# Mutational analysis of a nanobody against a DUF4258 domain protein

The surface covered by this nanobody is a stretch of β-sheet, with its adjoining loops and the edge of a helix, on a DUF4258 domain-containing protein from Caldilineaceae. Hydrophobic side chains lie there among acidic and polar ones. All structures and outcomes described here are computed, and none has been confirmed by experiment.

Target sequence: MTVKFTLHASRRMVQRRVSEQVVLDTIDSPDDIVIGEMGESIAIRRHLRDEIRVVYEENPDGVYVVFTVIRTRISEQGDD

Starting nanobody sequence: QVQLVESGGGLVRTGGSLRLSCAASGSISGIGKVKWYRQAPGLQREWIATISYTGSTSYASSVEGRFTGSRENEETVYLYLNNLEPEDTAVYYCEVLDFGTRQRYWGQGTQVTVSS

Residues are numbered sequentially along each chain, without an antibody numbering scheme. In the starting model, the binder's Tyr53 and Phe99 both rest on the target's Phe67, while its Lys33 and Arg102 form salt bridges with the target's Glu57 and Glu40, respectively. Each mutant is made from the current lead, initially the starting design, and compared with it.

1. G100A adds a methyl group in CDR3, where the backbone of Gly100 hydrogen-bonds to the target's His8. Predicted binding is essentially unchanged, and the starting design remains the lead. Ala100 lies against the target's His8 and Phe67 but no longer makes the backbone bond, and the binder's Thr54 switches its hydrogen bond from the target's Asn59 to Asp61. The gains and losses appear to cancel.

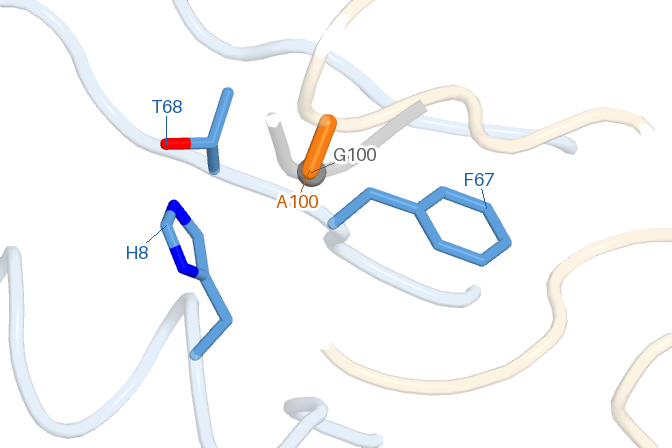
G100A beside the target's His8, Phe67 and Thr68, with the old side chain in gray, the new one in orange and target residues in blue. Throughout, dashed lines are the polar contacts of just the one model drawn; the text goes by what most predictions agree on, which may be fewer bonds.

2. F99S replaces the CDR3 aromatic ring that lies across the target's Met38, Glu40 and Phe67 with a small polar side chain. The result is a large predicted loss, and the mutation is discarded. The model cannot place this mutant with confidence. Serine is probably too short and too polar to cover the methionine and phenylalanine beneath it.

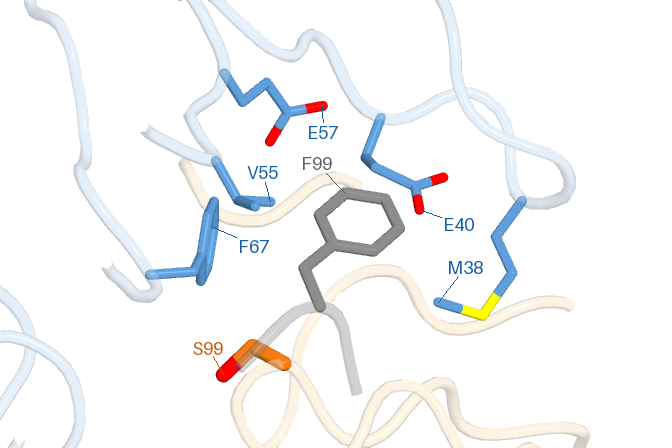
F99S laid onto the earlier pose, with the target's Met38, Glu40, Val55, Glu57 and Phe67.

3. S56Y and R102K are introduced together. Ser56 in CDR2 only grazes the target's Pro60, whereas Arg102 in CDR3 pairs with the target's Glu40. Predicted affinity decreases sharply, and neither mutation is kept. No reliable binding geometry emerges. Lysine retains the charge but lacks arginine's reach and forked hydrogen bonding, and tyrosine may crowd the proline; either could be responsible.

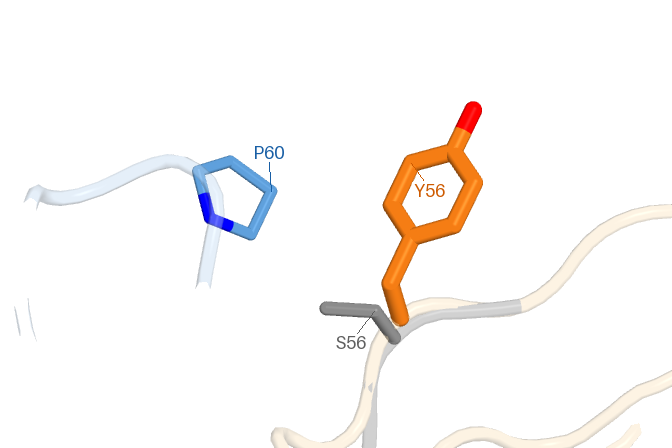
S56Y laid onto the earlier pose, next to the target's Pro60.

4. Y53M substitutes a flexible chain for the CDR2 ring that sits on the target's Thr6, Val65 and Phe67. This mutant comes out far behind in the prediction and is set aside. Its position on the target is uncertain. Because methionine is also hydrophobic, the patch seems to need something more specific, perhaps the broad, rigid shape of tyrosine or its hydroxyl group.

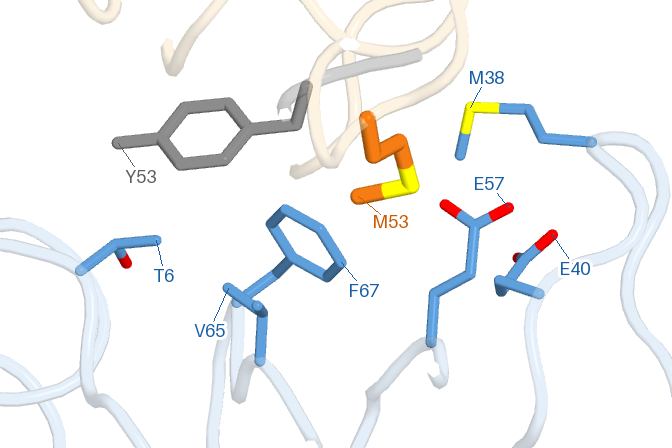
Y53M with target residues including Thr6, Val65 and Phe67.

5. S29A and G32A alter two CDR1 residues, neither of which touches the target consistently. The pair is predicted to improve binding, and the mutant becomes the current lead. Ala29 now meets the target's His8 and Ala32 meets Phe67, while the binder's Phe99 gains contact with the target's Glu57. The methyl groups plausibly fill small gaps, and replacing glycine may stiffen the loop, but the credit cannot be divided between the mutations.

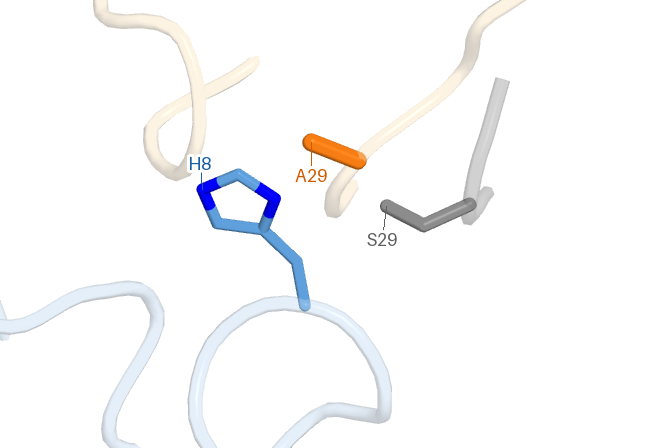
S29A near the target's His8, with the previous binder laid onto the new pose.

6. T54N changes a CDR2 residue that hydrogen-bonds to the target's Asn59 and nestles against both Asn59 and Val63. Predicted binding is weaker, so threonine stays. Asn54 still touches Asn59, but the hydrogen bond and the valine contact are gone. Threonine probably suits this mixed site because it offers a hydroxyl and a methyl group on one short branch.

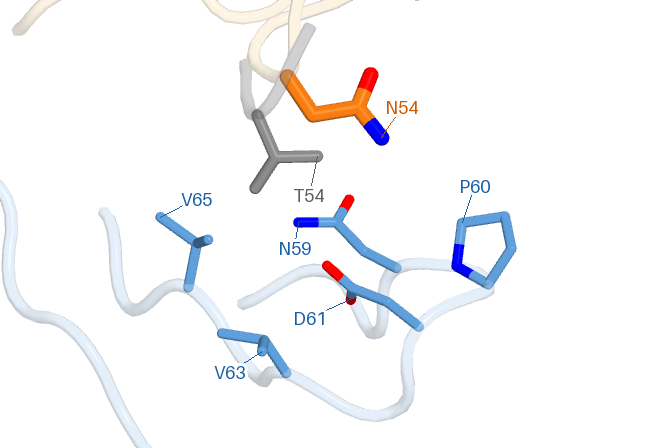
T54N among the target's Asn59, Pro60, Asp61, Val63 and Val65.

7. A32Y places a phenol ring in CDR1 where the methyl group of Ala32 touches the target's Phe67. The mutation is predicted to impair binding severely and is not carried forward. The prediction settles on no dependable arrangement of the complex. The binder's Tyr53 and Phe99 already lie against Phe67, which probably leaves too little room for another ring.

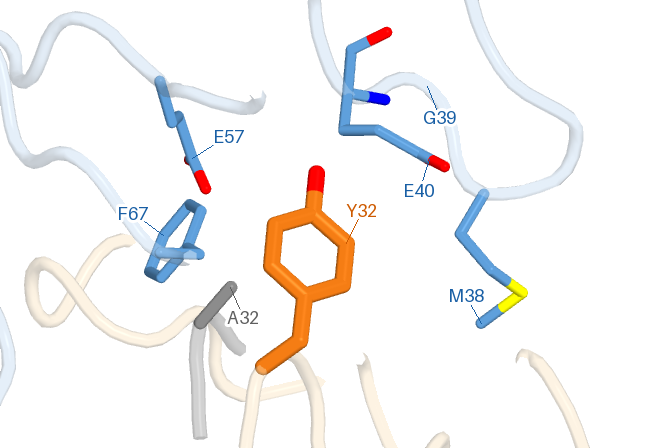
A32Y with the target's Met38, Gly39, Glu40, Glu57 and Phe67.

8. Y53F removes the hydroxyl from the ring on the target's Thr6, Val65 and Phe67, while F99R puts a positive charge in place of the ring on Met38, Glu40, Glu57 and Phe67. A large predicted loss follows, and the lead is unchanged. The mutant has no well-defined docking position. Arginine might seem suited to the nearby glutamates, yet it may cover the hydrophobic residues poorly. The effect of losing the hydroxyl cannot be judged separately.

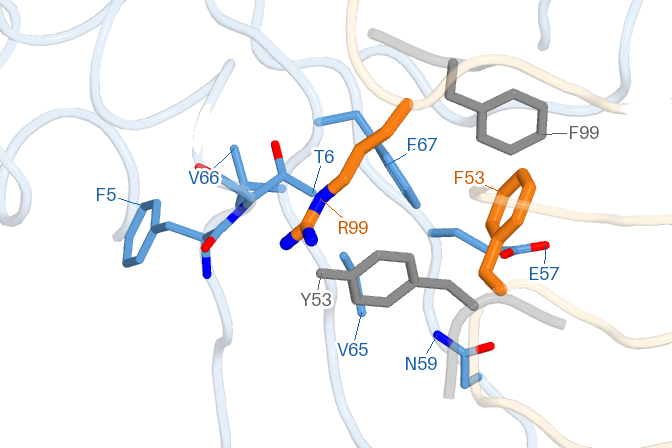
F99R and Y53F laid onto the earlier pose, with target residues including Thr6, Glu57, Val65 and Phe67.

9. T101Y enlarges a CDR3 residue that makes no lasting contact with the target. Predicted affinity increases markedly, and this mutant takes over as the current lead. Tyr101 reaches the target's His8, on the helix. Its ring probably covers histidine surface that threonine cannot reach, extending the interface without displacing an existing contact.

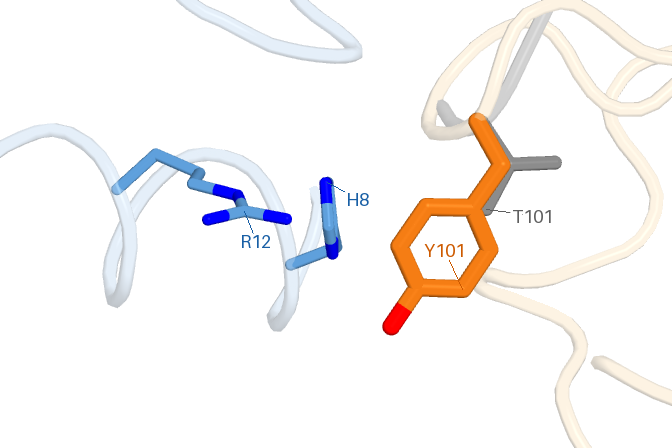
T101Y beside the target's His8 and Arg12.

10. S52G and R104G each remove a side chain. In the lead, Ser52 of CDR2 hydrogen-bonds to the target's Asn59, and Arg104 of CDR3 lies on the target's Met38 and bonds to the backbone of Glu37. Predicted binding is much weaker, and both mutations are dropped. Gly52 only brushes the target's Glu57, Gly104 loses steady contact, and the nanobody shifts. Its Lys33 and Lys35 reach the target's Met38, with Lys35 also bonding to the Glu37 backbone, but Tyr53 leaves the target's Thr6 and Thr54 leaves Asp61 and Val63. Lost contacts and looser loops may both contribute, in unknown shares.

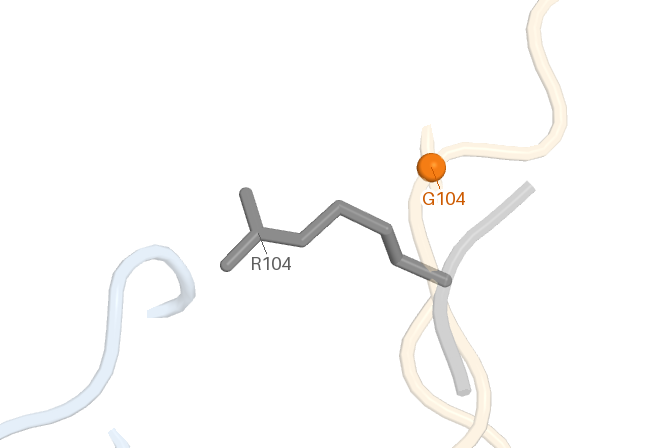
R104G with the previous binder laid onto the new pose and no target residue close enough to be drawn.

11. F99W widens the CDR3 ring that covers the target's Met38, Glu40, Glu57 and Phe67. The mutant comes out behind in the prediction, so phenylalanine is retained. Trp99 keeps these contacts and adds the target's Gly39, and the backbone of the binder's Gly100 bonds to His8 again. In CDR2, however, Ser52 loses its bond to the target's Asn59, and Thr54 parts from Asp61 and Val63. The larger ring may disturb the seating of neighboring residues.

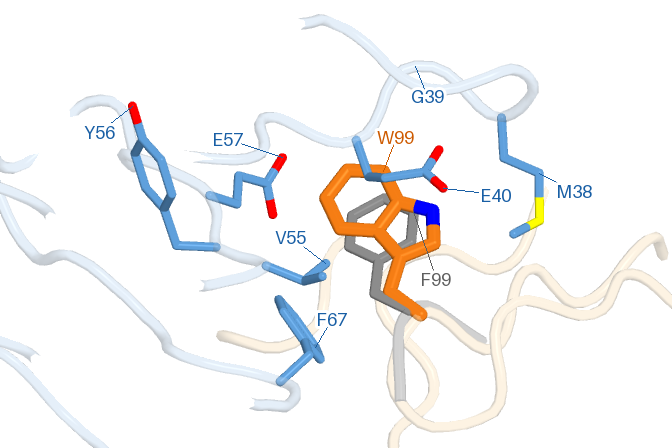
F99W with target residues including Met38, Gly39, Glu40, Glu57 and Phe67.

12. A32W exchanges the CDR1 methyl group on the target's Phe67 for an indole. Predicted affinity falls steeply, and Ala32 stays. As with tyrosine here, the model finds no convincing placement for the nanobody, supporting the inference that the space admits only a small side chain.

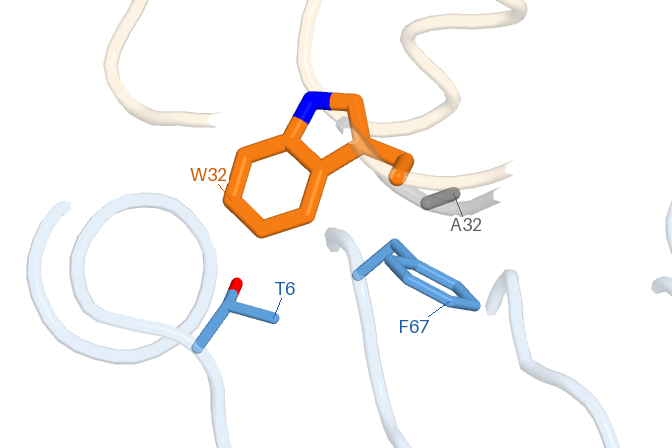
A32W next to the target's Thr6 and Phe67.

13. A29V and A32G enlarge the CDR1 residue touching the target's His8 and shrink the one touching Phe67. Together they are predicted to impair binding greatly, and neither is adopted. Val29 still meets His8, and the binder's Gly100 regains its backbone bond to that residue, but Gly32 scarcely reaches Phe67. A reopened gap or an awkward valine could be at fault, although these modest contact changes do not explain the size of the loss.

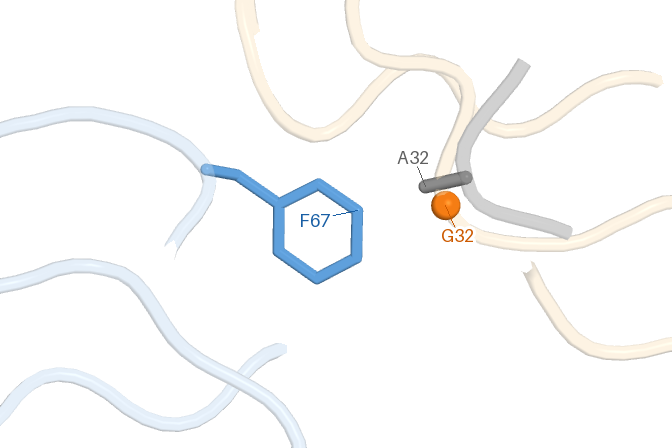
A32G beside the target's Phe67.

14. Y53L and G100V put branched aliphatic side chains into CDR2 and CDR3. Tyr53 spans the target's Thr6, Val65 and Phe67, while Gly100 makes only glancing contact with His8, Phe67 and Thr68. The predicted loss is large, and the lead stands. Leu53 retains only Phe67. Val100 presses on His8 and Phe67, but the binder's Tyr101 loses His8, and Ser52 and Thr54 lose their hold on the target's Asn59 and Val63, respectively. Leucine probably covers too little, and valine may displace Tyr101, though neither effect is isolated.

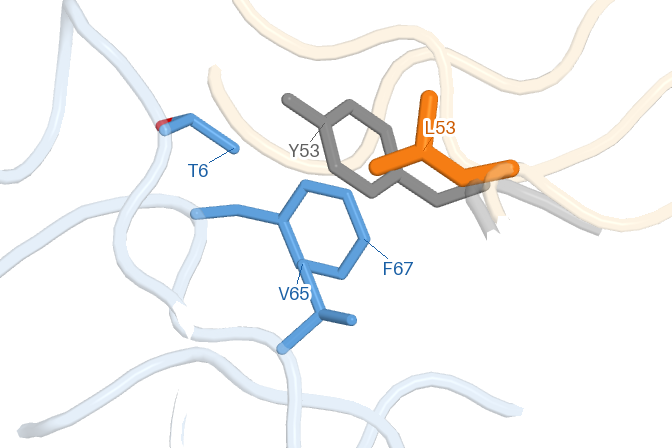
Y53L with the target's Thr6, Val65 and Phe67.

15. S52Y introduces an aromatic ring in CDR2, where Ser52 hydrogen-bonds to the target's Asn59. Predicted binding is stronger, making this mutant the current lead. Tyr52 lies against the target's Glu57 and Pro60, and the binder's Lys33 also packs against Glu57. The serine bond disappears, but the backbones of the binder's Tyr53 and Thr54 now bond to Asn59. The ring apparently adds buried surface while the main chain satisfies the asparagine.

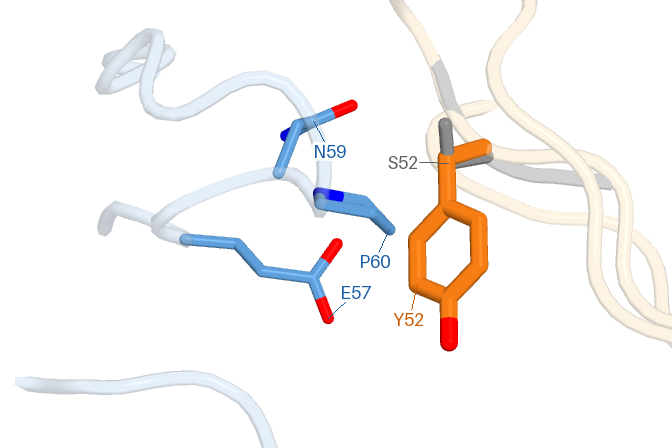
S52Y with the target's Glu57, Asn59 and Pro60.

16. F99W is now tested alongside Tyr52, again replacing the ring on the target's Met38, Glu40, Glu57 and Phe67. Predicted affinity decreases, and the mutation is rejected. Trp99 once more adds the target's Gly39, and the binder's Gly100 bonds to His8, but this time Leu97 in CDR3 loses contact with the target's Met38. In both backgrounds, the extra bulk seems to be accommodated at the expense of other contacts.

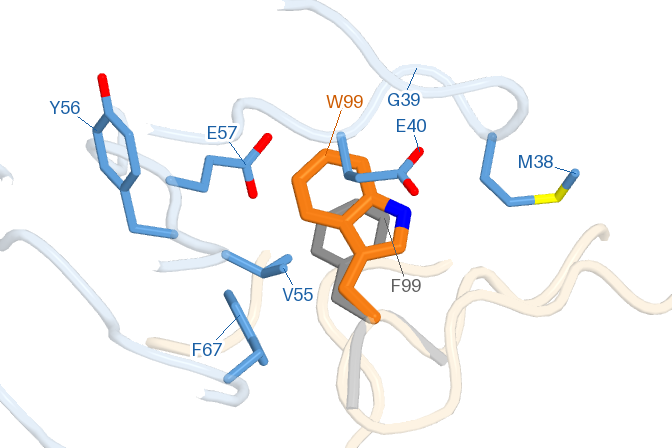
F99W in the Tyr52 background, with target residues including Met38, Gly39, Glu40, Glu57 and Phe67.

The best design overall is mutant 15, which carries S29A, G32A, S52Y and T101Y. Its interface is modelled with confidence, and its predicted binding is much stronger than that of the starting nanobody.

Final nanobody sequence: QVQLVESGGGLVRTGGSLRLSCAASGSIAGIAKVKWYRQAPGLQREWIATIYYTGSTSYASSVEGRFTGSRENEETVYLYLNNLEPEDTAVYYCEVLDFGYRQRYWGQGTQVTVSS

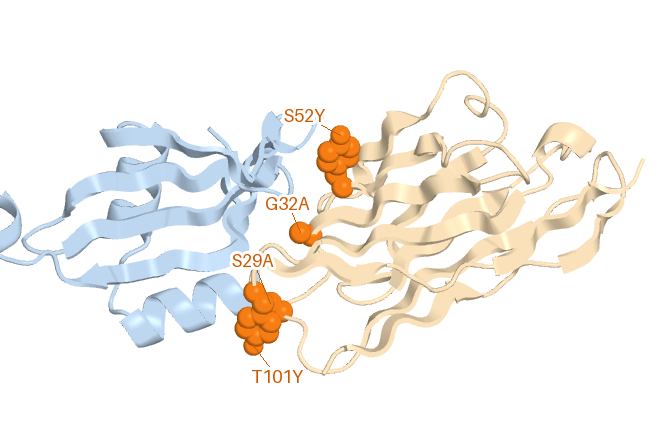
The final complex, with the target in pale blue, the binder in pale orange and the side chains that differ from the start as orange spheres.

Against this target, the predictions favor a closely fitted aromatic center around its Phe67, supplied by the binder's Tyr53 and Phe99 with a small alanine at position 32. At the edges they favor Tyr101, accompanied by Ala29, against the target's His8, and Tyr52 against its Glu57 and Pro60. Threonine at binder position 54 suits the mixed surface of the target's Asn59, Asp61 and Val63. The favored design also keeps Lys33 and Arg102 opposite the target's Glu57 and Glu40, and Leu97 and Arg104 on its Met38, although none of these binder residues is tested alone. The predictions disfavor large rings at binder position 32, methionine at 53, asparagine at 54, and either serine or tryptophan at 99.